# Substitutions in a nanobody against an Erysipelothrix ABC transporter ATP-binding protein

The starting design is a 121-residue nanobody (VHH) modelled against the ATP-binding protein of an ABC transporter from Erysipelothrix. The target sequence may cover just one domain of that protein.

Target: MIKTESLTKTYGTLNALENCAITIQKGAMTAILGENGSGKSTLLNLIGRLSHPSSGKTYLNDNDIQTFKAINFAKHVSILKQRNHHNLNLSVYDLVSYGRYPHNPRQLTEEDHQIVRTCLQDMECWDFKDQSIQTLSGGQLQRVYIAMVLAQDTEVILLDEPLNNLDLKHAHEFMQCMNHFVSHRNKTIVMILHDVNMVYRYCDAVVCLKDGECIAHGAVDSTLTQPILKQLYDLDFTIFTHNTIKQCCVETRNYEL

Starting nanobody: QVQLQESGGGLVQPGGSLRLSCAASGFTVEDALVSWVRQAPGEGREWVSFIWPNKGKSYYADSVKGRFTIARDNVKNTLYLLMDSLKSDDTAVYYCAKEIGYTFDIIHLYWGQGTQVTVSS

The predicted pose of the binder on its target:
């Protein structure tokens, strides 16, 4: 379980996140929603320890995350950033092996290599394990990065806009894969998303950010209401249910029944 | 405190050679994943080379493979980039970097101030 208390981050005079107090439930998939500049990446970076707060605290299972040694924190929390641009000539196997670094920073053991093999097999990447990552399709490369995160074997996985540049099919396949990790591998997943309908369909909880403040957080169906969506985006939405799953659409002046 | 200071940049003709140095403090270079990264004017940052800890492998971008060599001197706690057969496309500010928190993300590295390499005819 992740908790924040008065979590604040400023950059000079810019208040990127102010007095953020949220709870992220263990074993759930939680989305972070909001417009660009609302503090989404700031919050993710703070809970992932990629940046230091100006004030406030973050707790992982009641332990202040700032008290962990860096290598020990990397055994609990992994993060996949939006822009993992590697133009180096790495094999798929070597990149995924990097996920084991926190566990054995000097030399990988036979057990580490077996874990890498299993992760590559689980992500359907074993057949091209010796191929350079520079030759992969976007979909293949994404599966390889997921395999690396799985090899790190953390209880918490943080994902920064993981659906960017994915077509509709691959975006749904990715979300289904993440749901599998939550339900079958006891993972806690926090991800920045832009598509409200992906949140309704795949996520258990949501954190809503506007102008550096958390305006609501909790279970998706009780939190992502029409008033909250209006507050987040300054747009009018219609929310409806199809096959027990909520969906929304933006109302337009040309909307017809 | 992690500190990184690059040196050895300069102006060189195409085909020339340079050796960049990165003096490190606050961590042991041998025990860390360390890299060279460059940024050409108006461009994003890109990895040039990195080296796994201890006796681990070295990796290179395709654009520099066979021309550049990454190395470290564990006695001096220093990372090197040996650059041969320089091309105008190699003109950039070169940074040495150390990863933060084992996240393997080029954006979240400790950075030096950089050293300018200019290759012009």

Numbering runs sequentially along each chain and follows no antibody scheme. All structures and binding effects here are computed rather than measured, so they may be mistaken.

The nanobody uses CDR2, CDR3, a little of CDR1 and some framework. In CDR2, Phe50, Trp52, Pro53 and Tyr59 cover the target's Leu88, Leu90, Tyr98 and Tyr101, while Lys57 pairs with target Asp94. CDR3 stretches from target Leu50 and Lys81 across to Tyr98 and Tyr101, and framework residues Glu46 and Trp47 hydrogen bond to target Asn87. Each variant is compared with the baseline, meaning the best design up to that point.

## Variant 1: F104K

Modelling suggests that, with F104K, the binder loses a great deal of affinity for the target. Phe104 in CDR3 sits among the target's Leu90, Leu95, Tyr98 and Met148. With lysine there, the prediction cannot place the nanobody reliably, so there are no new contacts to interpret. The likely trouble is that a charged amine is costly to bury in such a hydrophobic patch, and a thin chain cannot fill the space of a ring. The starting design remains the baseline.

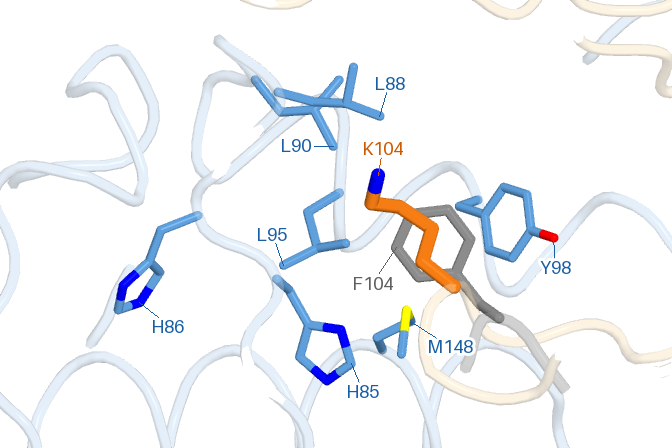
F104K with the old side chain in gray, the new one in orange and target residues in blue, including Leu90, Leu95, Tyr98 and Met148. These views use one predicted model apiece and draw its polar contacts as dashes; a bond that most other predictions lack is treated as absent in the text.

## Variant 2: N54F

The interaction made by the N54F variant is predicted to gain strength over the baseline. Asn54 in CDR2 rests against target Arg106, whereas phenylalanine reaches the target's Tyr101, Pro105, Gln107 and Leu108. Nearby, binder Trp52 picks up target Asp94, and binder Pro53 meets target Tyr98. A broad ring probably covers this helix end and loop better than a small amide does. N54F is carried forward.

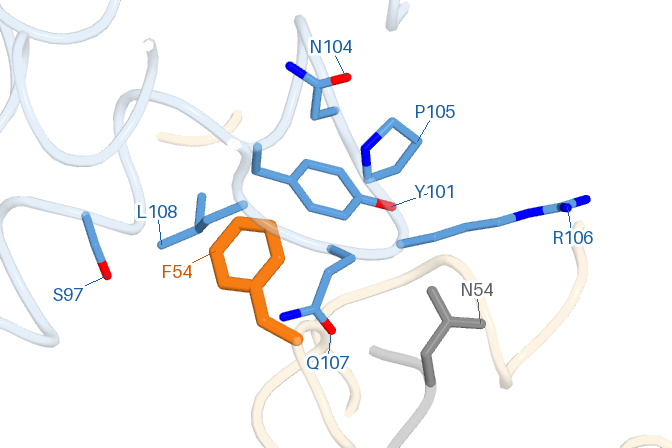
N54F near target Tyr101, Pro105, Arg106, Gln107 and Leu108, with the old binder superimposed on the new pose.

## Variant 3: I107D

With I107D, the modelled association with the target seems to improve. In the baseline, Ile107 of CDR3 only grazes target Asn84, and the aspartate has no lasting partner, so the contacts do not explain the gain. One possibility is that a largely exposed position suits a charged group better than a greasy one. The baseline becomes N54F+I107D.

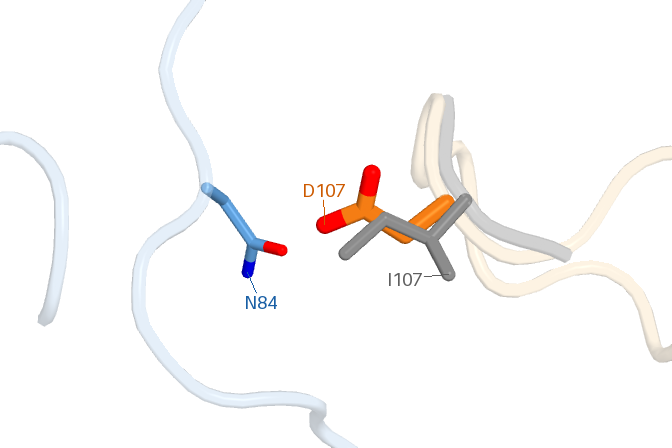
I107D shown with target Asn84.

## Variant 4: H108D

Modelling indicates that the binder retains its affinity upon H108D. His108 in CDR3 lies against target Leu50 and Lys81, and aspartate keeps the leucine contact while forming a salt bridge to the lysine. Elsewhere, binder Ala32 gains a backbone hydrogen bond to target Tyr101, and target Tyr98 trades packing with binder Glu99 for packing with Phe54. The new ion pair may only repay the cost of stripping water from its charges. The baseline keeps histidine.

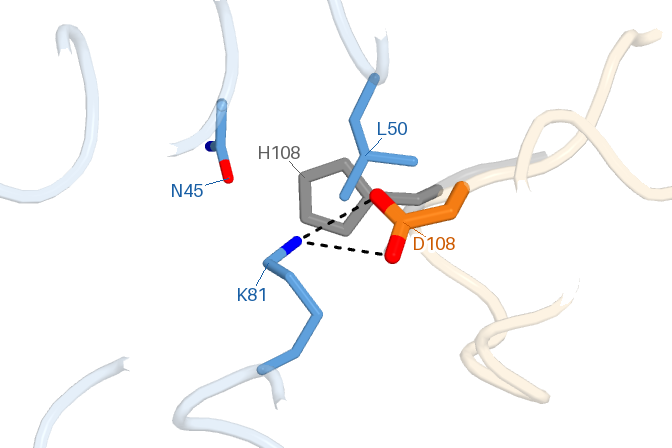
H108D beside target Asn45, Leu50 and Lys81.

## Variant 5: Y59M

The Y59M variant keeps roughly the computed binding strength of the baseline. Tyr59 in CDR2 touches target Leu90 and Asp94 and hydrogen bonds to the latter, while methionine holds only Leu90. Target Tyr101 gains contact with binder Trp52 but loses it with binder Asp31 and Tyr102, and Tyr102 also leaves target Ile71. Nonpolar cover for Leu90 may be most of what position 59 needs to supply. The substitution is not adopted.

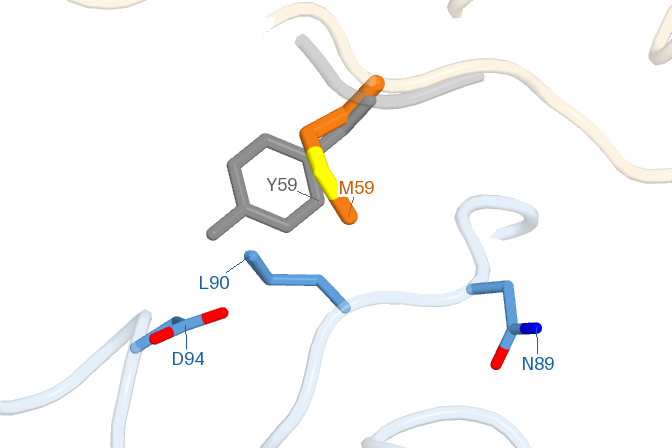
Y59M alongside target Asn89, Leu90 and Asp94.

## Variant 6: K57R

With K57R, the predicted association seems to hold. Both lysine and arginine at this CDR2 position form a salt bridge with target Asp94, and the variant adds a contact between binder Phe54 and target Tyr98. Either long, positive side chain appears able to do the job. Lys57 stays in the baseline.

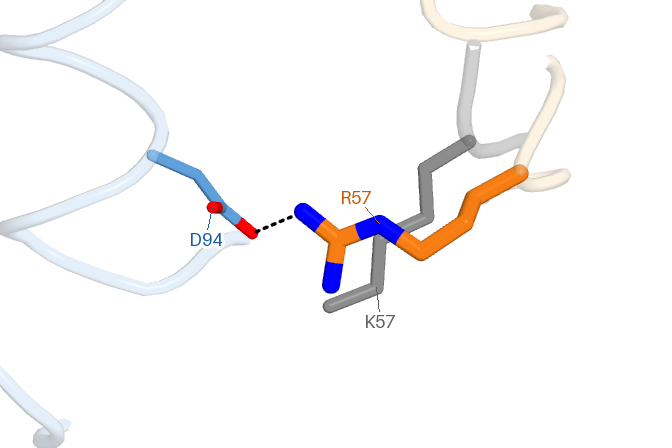
K57R next to target Asp94.

## Variant 7: E99K

Modelling suggests that E99K costs the binder affinity. In the baseline, Glu99 of CDR3 leans on target Tyr98 and hydrogen bonds to it. Lysine makes no persistent target contact, although binder Thr103 gains one with target Ile79. A carboxylate is a good acceptor for a tyrosine hydroxyl, and exchanging it for a positive group that can only donate plausibly spoils the local chemistry. Glu99 is kept.

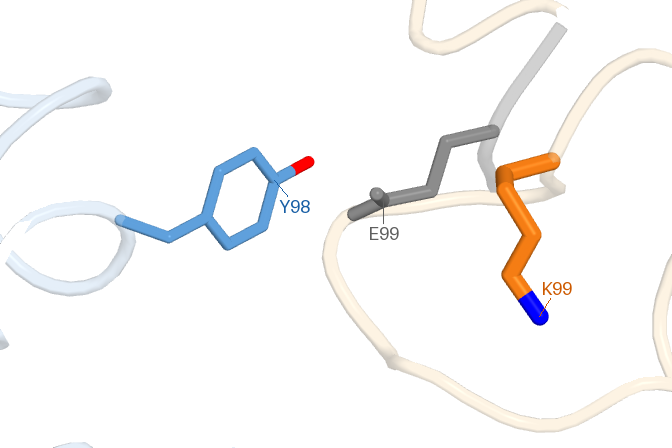
E99K shown with target Tyr98.

## Variant 8: W52Y

The interaction made by the W52Y variant is computed to be stronger than the baseline's. Here Trp52 in CDR2 contacts only target Tyr98. Tyrosine lies against the target's Asp94, Tyr98 and Tyr101 and hydrogen bonds to the Asp94 backbone, so the slimmer ring with its terminal hydroxyl seems to fit this helix better.

The gain comes despite losses elsewhere: binder Asp31 gives up its backbone hydrogen bond to target Tyr101, and binder Tyr102 and Phe104 lose packing with target Ile71 and Tyr145, respectively. The baseline is now W52Y+N54F+I107D.

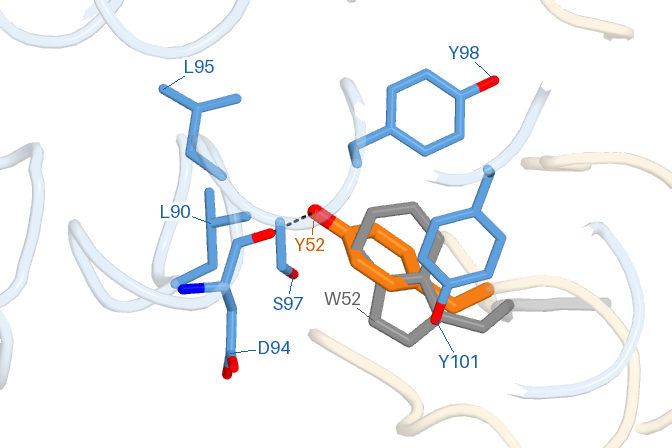
W52Y among target residues including Asp94, Ser97, Tyr98 and Tyr101.

## Variant 9: E30L

With E30L, the modelled association appears essentially unchanged. Neither glutamate nor leucine at this CDR1 position engages the target consistently. A hydrophobic side chain presumably earns nothing when it has no surface to bury against. The baseline is left alone.

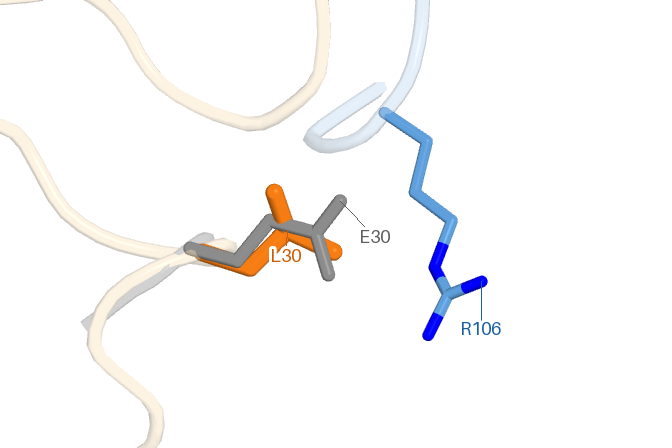
E30L shown with target Arg106.

## Variant 10: E99R

Upon E99R, the binder is predicted to suffer a large loss of affinity. Like glutamate, arginine touches target Tyr98 and hydrogen bonds to it, so the direct contacts do not account for the drop. Further along CDR3, Phe104 loses a backbone hydrogen bond to target Tyr145, while Tyr102 regains target Ile71. Taken with E99K, this suggests that positive charge in place of the acid is poorly tolerated, perhaps because it changes how the loop sits. Glu99 again stays.

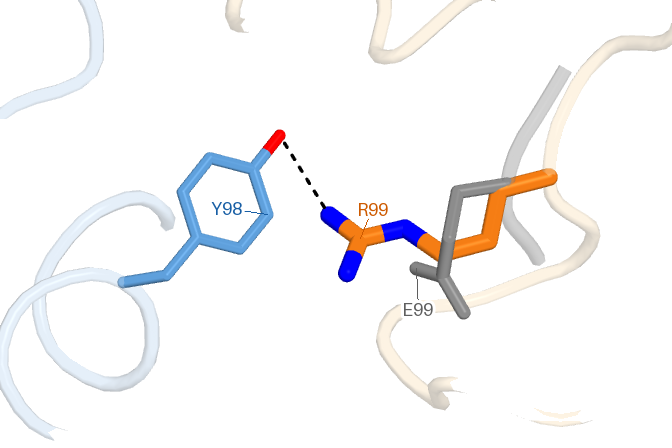
E99R beside target Tyr98.

## Variant 11: Y59F

The interaction made by the Y59F variant is expected to be about as strong as the baseline's. Phenylalanine preserves this CDR2 position's packing against target Leu90 and Asp94 and drops only the hydrogen bond. That makes it a clean test of the tyrosine hydroxyl, which seems to add little, in agreement with Y59M. The baseline retains tyrosine.

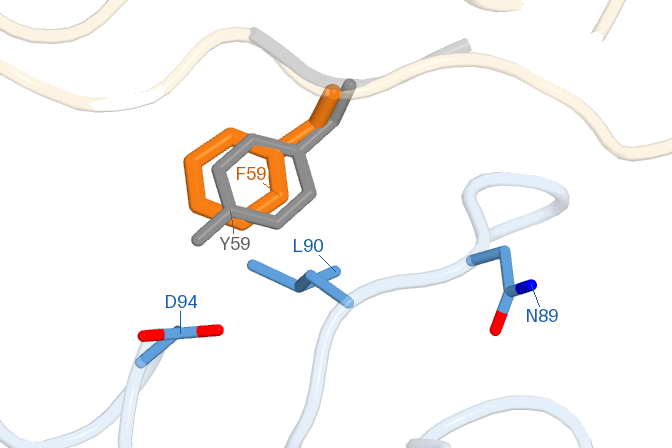
Y59F near target Asn89, Leu90 and Asp94.

## Variant 12: H108Y

With H108Y, the computed association seems to stay level. Tyrosine keeps histidine's contacts with target Leu50 and Lys81 and adds a hydrogen bond to target Asn45. Elsewhere in CDR3, Tyr102 parts from target Tyr101 and Asp105 from target Lys81. These changes may cancel, or the position may simply be permissive, as H108D also implies. The substitution is not carried forward.

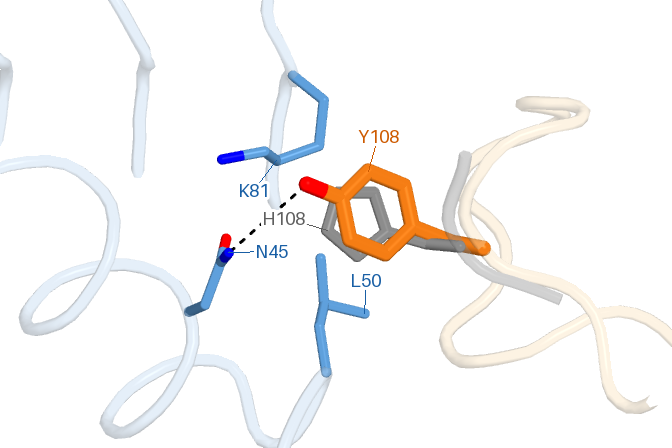
H108Y with target Asn45, Leu50 and Lys81.

## Variant 13: Y59K

Modelling points to lower affinity upon Y59K. Lysine still reaches target Leu90, and it replaces tyrosine's contacts to target Asp94 with a salt bridge. However, binder Lys57 loses its own bridge to Asp94, and binder Tyr52 loses its bond to that residue's backbone. CDR3 contacts shift too, with Tyr102 exchanging target Tyr101 for Ile71 and Phe104 gaining packing against target Tyr145.

Since methionine and phenylalanine are tolerated here, the added charge is the likely culprit: it seems to compete for an acid that already has a partner. The baseline stands.

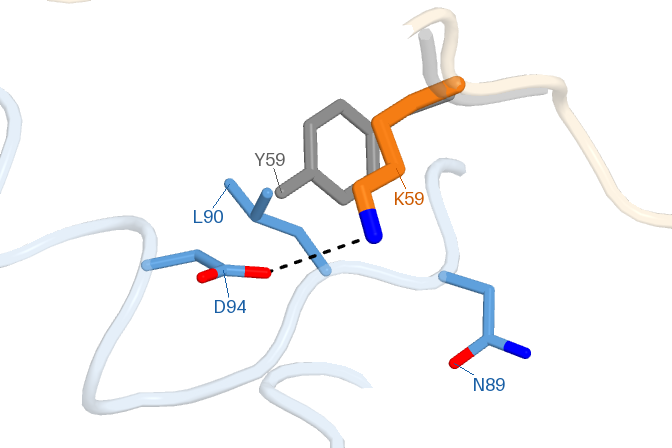
Y59K next to target Asn89, Leu90 and Asp94.

## Variant 14: Y52H

The interaction made by the Y52H variant is predicted to be far weaker than the baseline's. Histidine keeps the hydrogen bond to the backbone of target Asp94 but loses tyrosine's packing against Asp94, Tyr98 and Tyr101. Binder Phe104 also loses its backbone bond to target Tyr145. New contacts from binder Asp31 and Phe54 to target Tyr101, and from binder Tyr102 to target Ile71, do not compensate. The smaller, more polar ring probably covers too little of the helix, and Tyr52 is retained.

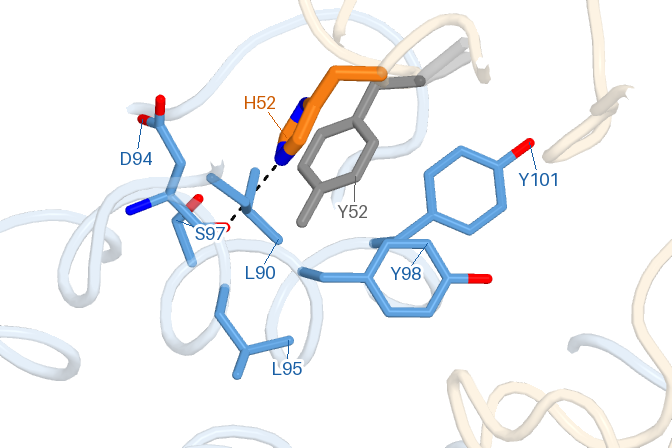
Y52H among target residues including Asp94, Ser97, Tyr98 and Tyr101.

## The best design: W52Y+N54F+I107D

The best design overall carries W52Y+N54F+I107D. It is predicted to bind far better than the start, and its interface is modelled with confidence.

Final nanobody: QVQLQESGGGLVQPGGSLRLSCAASGFTVEDALVSWVRQAPGEGREWVSFIYPFKGKSYYADSVKGRFTIARDNVKNTLYLLMDSLKSDDTAVYYCAKEIGYTFDIDHLYWGQGTQVTVSS

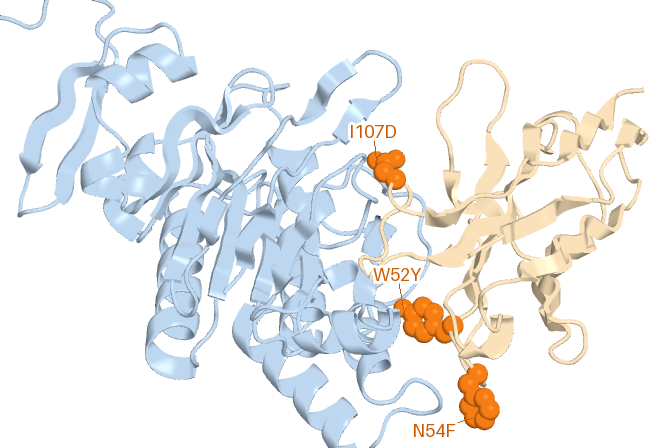
The whole final complex, with the target in pale blue, the binder in pale orange and the side chains of W52Y+N54F+I107D as orange spheres.

## What this target wants from a binder

The predictions favor aromatic side chains over the target surface running from Leu88 to Tyr101. Binder Phe104 fills the hydrophobic patch of target Leu88, Leu90, Leu95, Tyr98 and Met148. At binder position 52, tyrosine combines packing with a hydrogen bond to the target backbone, and it does better than tryptophan and much better than histidine. Phenylalanine is preferred to asparagine at 54, though its partners vary between models and in the final one it rests on target Arg106.

Around that core, the models favor keeping binder Glu99 against target Tyr98, with lysine or arginine at 57 to pair with target Asp94. Binder position 59 accepts tyrosine, phenylalanine or methionine over target Leu90. Aspartate is favored over isoleucine at 107 without an evident partner, while the substitutions tried at 30 and 108 make little difference.

The predictions argue against lysine at binder positions 104 and 59, lysine or arginine at 99, and histidine at 52. They also give little reason to chase an extra salt bridge or hydrogen bond for its own sake, and instead favor preserving close aromatic packing against the target's helix.